Side-chain changes in a minibinder against phosphoribosyl-ATP pyrophosphatase

The target is phosphoribosyl-ATP pyrophosphatase from Candidatus Gottesmanbacteria, possibly a single domain of it: MKLEELYKIILEQKKELPGNSYTASLYQQGVDRIVQKIGEEAVEVVIAAKGRSQKKIIRETADLFFHVLVLMAVKKITLKQIYQELGKRRKNYKT

The starting design is a 90-residue minibinder: SLSEKEKAKISALLEKYSDLASDVEGEGGKEKVIKAAKDILSEIEELSEEDRKFLKRQIKKLEKSDDKAVVFSAYLEVYFQVIKPLRRAQ

Predicted complex (target, then binder):
Amino acid sequence: MKLEELYKIILEQKKELPGNSYTASLYQQGVDRIVQKIGEEAVEVVIAAKGRSQKKIIRETADLFFHVLVLMAVKKITLKQIYQELGKRRKNYKT
Amino acid sequence: SLSEKEKAKISALLEKYSDLASDVEGEGGKEKVIKAAKDILSEIEELSEEDRKFLKRQIKKLEKSDDKAVVFSAYLEVYFQVIKPLRRAQ
Repeated sequence: MKLEELYKIILEQKKELPGNSYTASLYQQGVDRIVQKIGEEAVEVVIAAKGRSQKKIIRETADLFFHVLVLMAVKKITLKQIYQELGKRRKNYKT
Repeated sequence: SLSEKEKAKISALLEKYSDLASDVEGEGGKEKVIKAAKDILSEIEELSEEDRKFLKRQIKKLEKSDDKAVVFSAYLEVYFQVIKPLRRAQ
């Protein structure tokens, strides 16, 4: 599954009741809870990186991406805007 | 705190479904998510009433749909609400 497909699913969860959806409960709780989850998942990536399991690193990285995408949904930021920011840096280095 | 018997049940379930993330998009993925949710309901006694109701709702949603987006969404919901917390409690 690509990040674009995951982001679409995250957006569609906005219409769910918070008691029926983990993602909808994040929307209800707002930015403070979402950034708390981002911090937690980032720490879990760091811990996984100090171990020997690629599977754990992949899992915690995916969990981090999920919560970053929830923040982006709340702030109305698209993946295209992220890609454009990264691409702008590359063009500037070629000048 | 969890007893040693309860920890063993959780560990066995987490191992049994360790590939669910990759399995969910394959053939029979819907049935595997349903089976995982049902096994958690039947085998994990320390599950909160909220999580029991949540899992029952996800099973019901899955039984009514073959849409791959619905199946994957239900997997994510079960994962973040129940599976990941159970793993962290180990």

The site is mostly helical. The target presents a nonpolar patch at M1, L6 and I9, a largely polar stretch from Q13 to T23, and the rings of Y22, F66 and H67. It also offers acidic E40, E41, E44, E60 and D63, and basic K37, K55 and R59. The binder meets this surface mainly through helix 4, with further contacts from helices 1 and 3.

Every structure and binding outcome here comes from computation, not experiment. Each variant is built from, and compared with, the best design so far, called the working design.

1. With S18F, in binder helix 1, predicted affinity for the target decreases. S18 makes a backbone hydrogen bond to target K55, whereas the phenylalanine lies against K55 and R59. Binder E15 gains salt bridges to both, so added contacts need not mean a better design. The starting design stays.

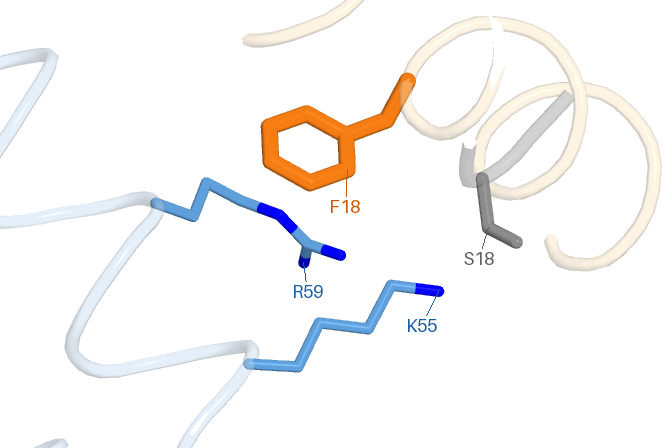
S18F near target K55 and R59, with the old binder laid onto the new pose; in close-ups the old side chain is gray, the new one orange and target residues blue. Only one of the repeated predictions is pictured each time, with dashes for its possible hydrogen bonds; the description keeps to bonds found in a majority of the models.

2. Here is the call for Y79F, in helix 4: predicted binding is sharply down. Y79 rests against target D63 and hydrogen-bonds to it, while the variant cannot be placed on the target with confidence. Phenylalanine lacks only the hydroxyl, which suggests that this donor to the carboxylate matters greatly.

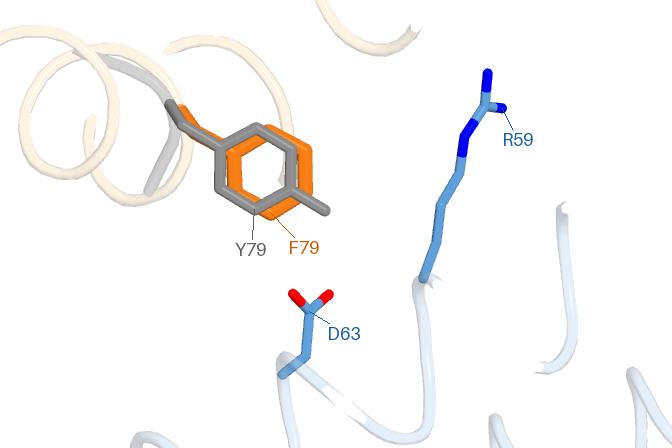
Y79F with target R59 and D63.

3. The binding call for K61H with F80L is a large predicted loss. In the working design, K61 in helix 3 has no lasting target contact, while F80 in helix 4 nestles among target Y22, D63, F66 and H67. No reliable pose emerges for the variant. Losing the ring is the likelier cause, but the two changes are not separated.

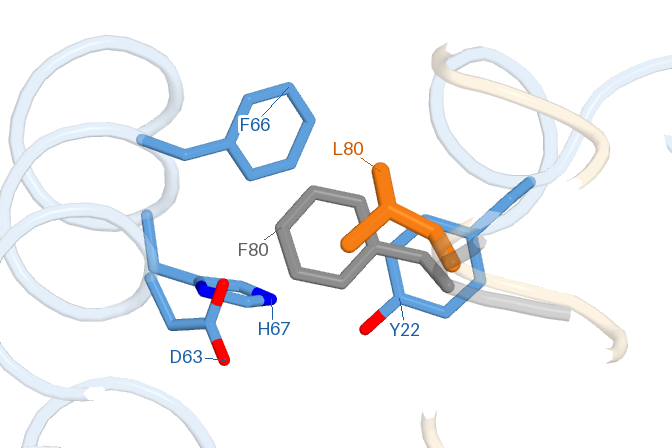
F80L among target Y22, D63, F66 and H67.

4. The sequence containing E25W and R88Q is predicted to bind far more loosely. Binder E25, in a loop, lies against target M1. R88, in helix 4, forms salt bridges with target E40 and E44, although it sits near the like charge of K37. Glutamine would remove attraction and repulsion alike, and tryptophan adds bulk to the loop. The variant's placement is uncertain, and either change could be responsible.

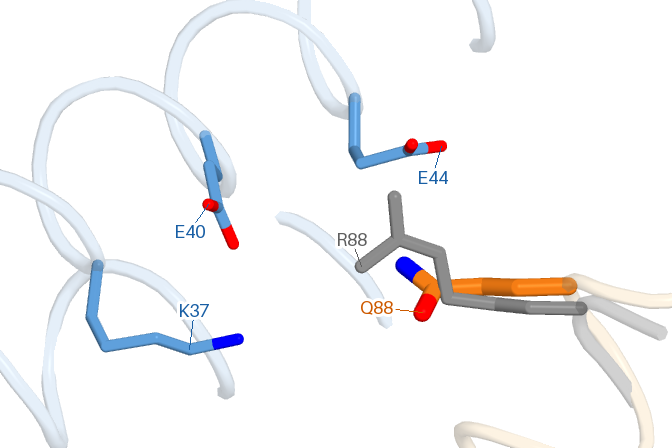
R88Q with target K37, E40 and E44.

5. The variant carrying L76A and F80E, both in helix 4, is expected to bind much worse. L76 only grazes target L6, I9 and F66, while F80 sits among the target's rings. There is no dependable pose from which to read new contacts. A carboxylate beside target D63 plausibly causes repulsion, though shortening L76 may contribute.

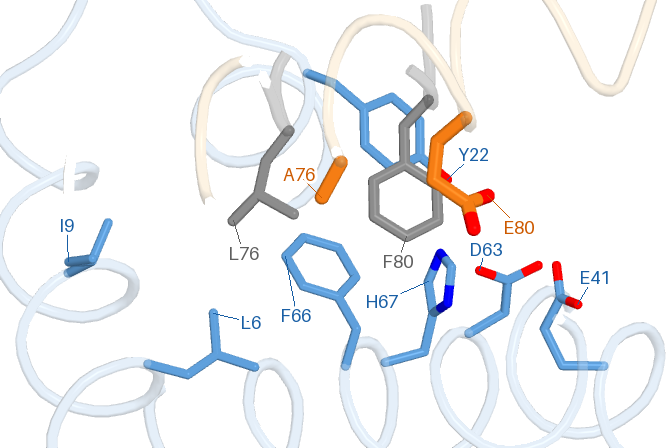
F80E and L76A with target L6, I9, Y22, E41, D63, F66 and H67.

6. It seems that F80Y, placed in the working design, is unfavorable to predicted binding. Tyrosine keeps the contacts with target Y22, D63, F66 and H67 and adds a hydrogen bond to D63, so the contacts alone do not explain the loss. Perhaps accommodating the hydroxyl and stripping away its water costs more than the bond returns.

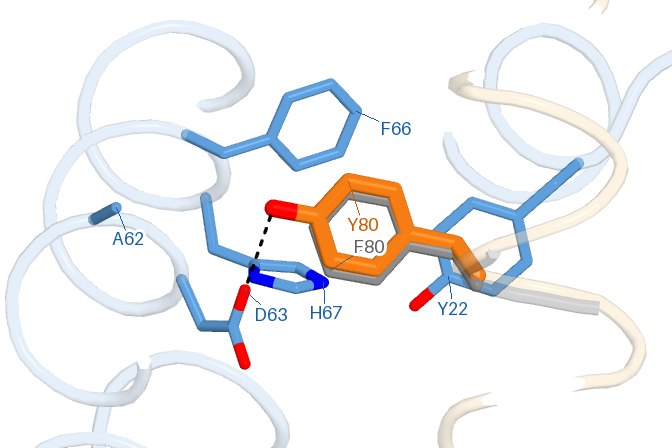
F80Y with target Y22, A62, D63, F66 and H67.

7. With L76E, affinity is expected to fall steeply. Glutamate still brushes target L6 and F66 but no longer reaches I9. Elsewhere, binder S18 loses its hydrogen bond to target K55, and binder F54 and R57 lose their packing against target N20. A charge is probably costly in these nonpolar surroundings, even where the original contact is light.

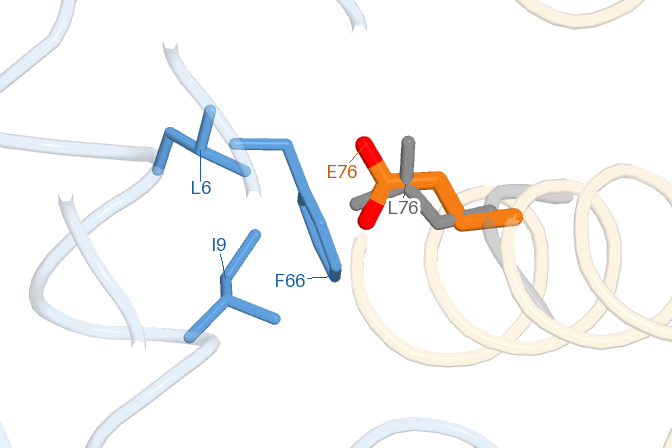
L76E with target L6, I9 and F66.

8. The call for S18D with S73Y is that modelled binding is down. D18 trades the backbone hydrogen bond to target K55 for a salt bridge with R59. In helix 4, Y73 lies across target I9 and Q13, where serine hydrogen-bonds to Q13. Binder Q81 gains contact with target Y22, while binder F54 and R87 lose their packing against N20 and R59, respectively. Neither change can be blamed alone, and the starting sequence remains the working design.

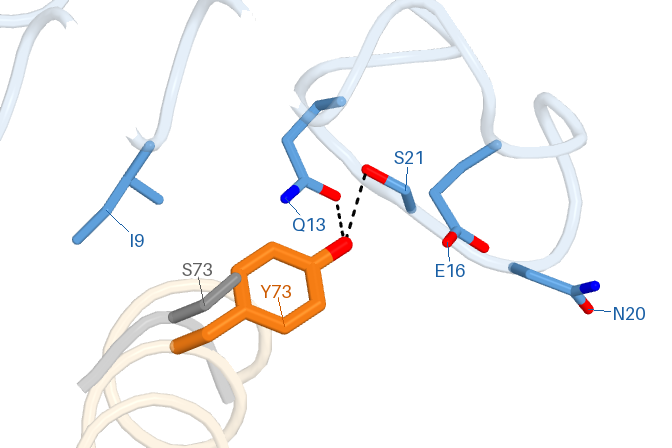
S73Y with target I9, Q13, E16, N20 and S21.

9. The binding call for Q58H, in helix 3, is a predicted gain. Glutamine only skims target N20, whereas histidine hydrogen-bonds to its backbone, and the more rigid side chain may help hold helix 3 in place. Binder F54 gains contact with target S21, and binder E15 forms salt bridges with K55 and R59. The bond from binder S18 to K55 is lost, as is the contact of binder F72 with I9. Q58H is carried forward.

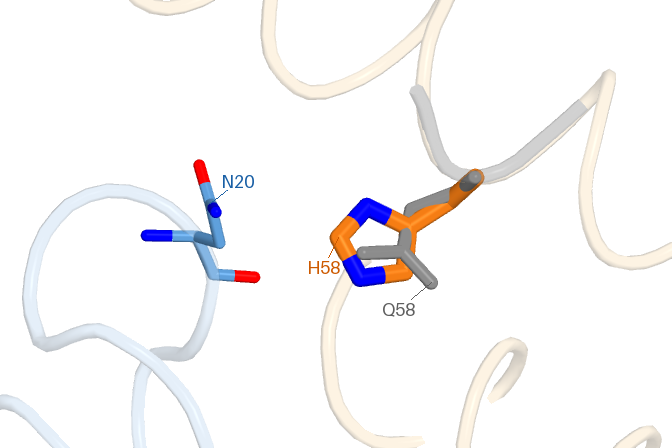
Q58H beside target N20.

10. The sequence containing R57Y and F72M is predicted to bind more tightly. In helix 3, tyrosine rests against target N20, as arginine does in the working design. In helix 4, F72 contacts target M1, while methionine reaches both M1 and I9. A flexible nonpolar chain may fit this patch better than a ring, but the gain belongs to the pair. Both changes join Q58H in the working design.

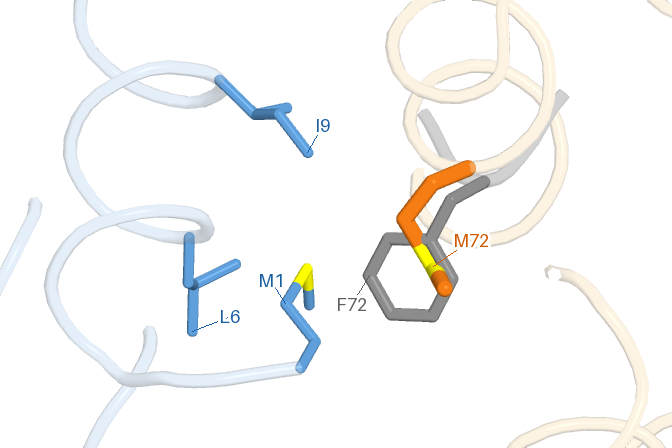
F72M with target M1, L6 and I9.

11. The variant with E15D and F80L is expected to bind far worse. In helix 1, the shorter aspartate loses the salt bridges to target K55 and R59. Leucine keeps contact with target Y22 and F66 but not D63 or H67. Binder D19 loses its bridge to R59, and binder E77 and Y79 lose packing against Y22 and D63, respectively. Binder K84 nears the like charge of target K37, while R88 gains bridges to target E60 and D63. Both replacements appear too short, though their effects are not separated.

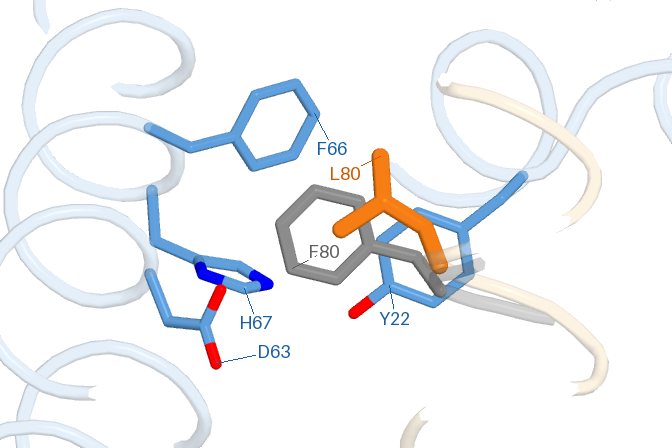
F80L with target Y22, D63, F66 and H67.

12. It seems that Y79P with R88Y is highly unfavorable to predicted binding. Proline gives up the hydrogen bond and packing with target D63 and, lacking a backbone NH, may also distort helix 4. Y88 leans against target E44 but cannot replace arginine's salt bridges to E40 and E44. Each change removes a polar link to the acidic surface, so both may contribute.

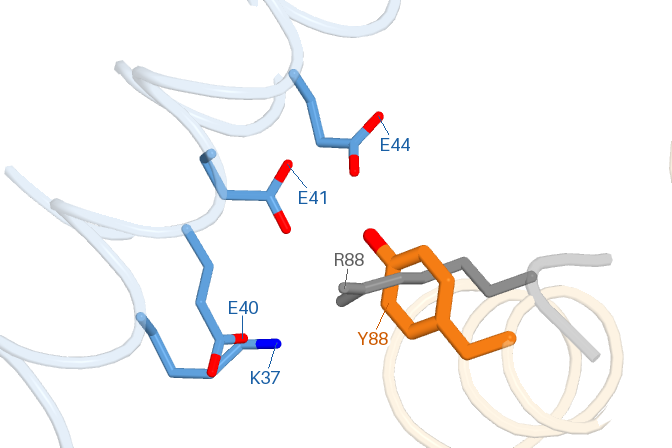
R88Y with target K37, E40, E41 and E44.

13. With E25R and H58M together, predicted affinity drops greatly. Binder position 25 has only a glancing contact with target M1 before and after. Methionine loses histidine's hydrogen bond to the backbone of target N20 and scarcely meets that residue. The bridges from binder E15 to K55 and R59, and from binder D19 to R59, also disappear. This agrees with a useful role for H58, although the charge reversal in the loop may matter too.

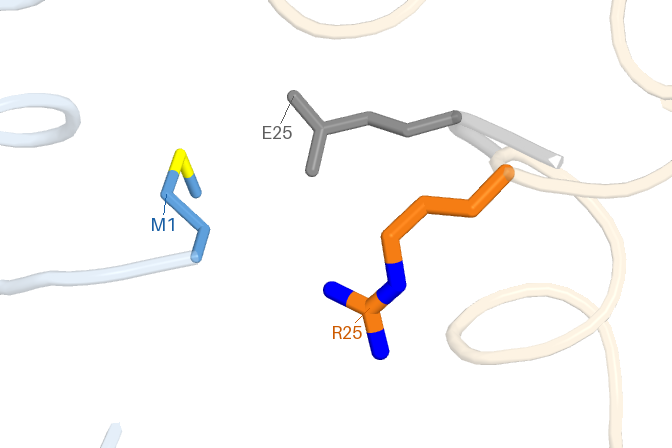
E25R beside target M1.

14. Here is the call for S73L: computed binding is far down. Leucine presses against target I9 and Q13 in place of serine's hydrogen bond to Q13, and helix 1 loses the same salt bridges as in variant 13. Both leucine and the earlier tyrosine exchange that bond for bulk, which suggests that the position suits a small polar side chain.

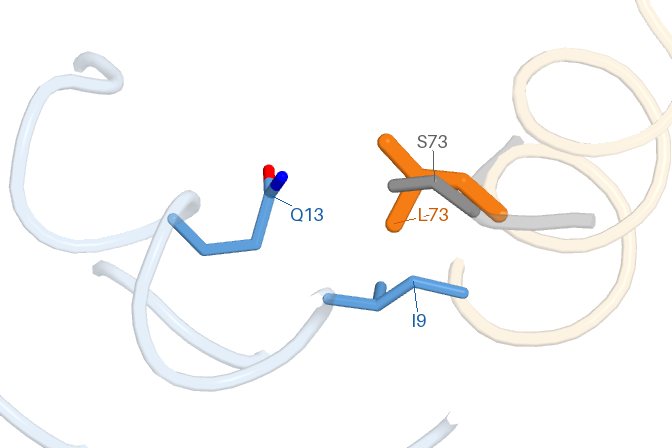
S73L with target I9 and Q13.

15. The binding call for Y79L is a large predicted loss. Tyrosine both touches and hydrogen-bonds to target D63, while leucine makes no persistent contact. Taken with Y79F, this implies that nonpolar bulk is not enough, and that the position needs tyrosine's reach and hydroxyl.

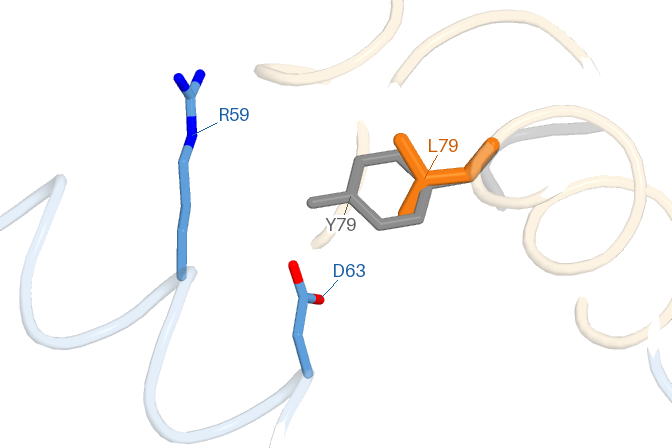
Y79L with target R59 and D63.

16. The sequence containing E77R, in helix 4, is predicted to bind much more loosely. E77 hydrogen-bonds to target S21 and T23 and to the backbone of Y22 and T23, while lying against S21 and Y22. The variant has no trustworthy pose. A carboxylate can accept bonds from hydroxyls and backbone NH groups, a role that arginine, a longer and positively charged donor, probably cannot fill.

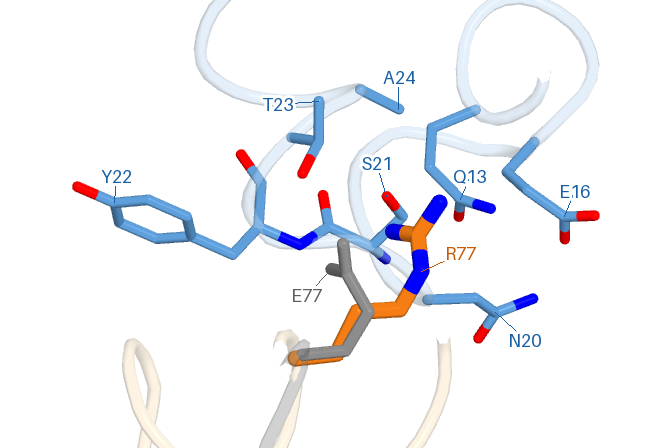
E77R, with the variant laid onto the earlier design's pose, near target Q13, E16, N20, S21, Y22, T23 and A24.

The best design overall is variant 10, which carries R57Y, Q58H and F72M. Its interface is modelled with confidence, and it is predicted to bind far better than the start.

Its sequence is: SLSEKEKAKISALLEKYSDLASDVEGEGGKEKVIKAAKDILSEIEELSEEDRKFLKYHIKKLEKSDDKAVVMSAYLEVYFQVIKPLRRAQ

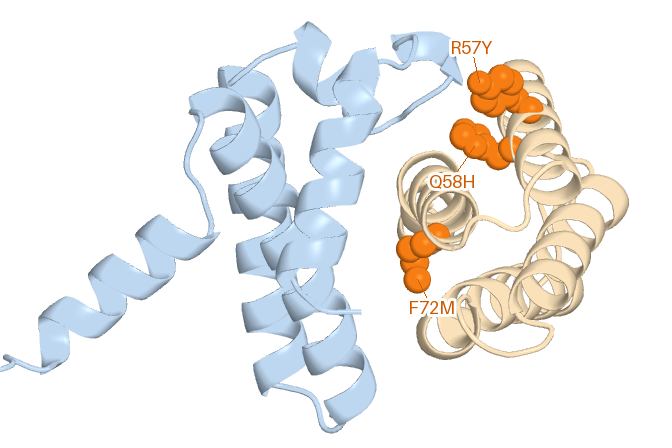
The whole final complex, with the target pale blue, the binder pale orange and the side chains that differ from the start as orange spheres.

The predictions favor a binder whose helix 4 carries the interface. They call for a small hydrogen-bonding S73 at target Q13, a nonpolar L76 near L6, I9 and F66, and an acceptor, E77, against S21 to T23. They also favor the hydroxyl of binder Y79 at target D63, and the plain ring of binder F80 among Y22, F66 and H67. Binder K84 and R88 pair with the acidic surface, and binder E15 and D19 with target K55 and R59, though none of these charges is tested alone.

In helix 3, the predictions favor H58 bonding to the backbone of target N20. Binder Y57 against N20 and M72 against M1 and I9 are supported as a pair. The changes to avoid are phenylalanine at binder position 18, bulk at 73, a negative charge at 76 and charge reversal at 77. Tyrosine and phenylalanine are not interchangeable here: the predictions favor the hydroxyl at 79 and its absence at 80.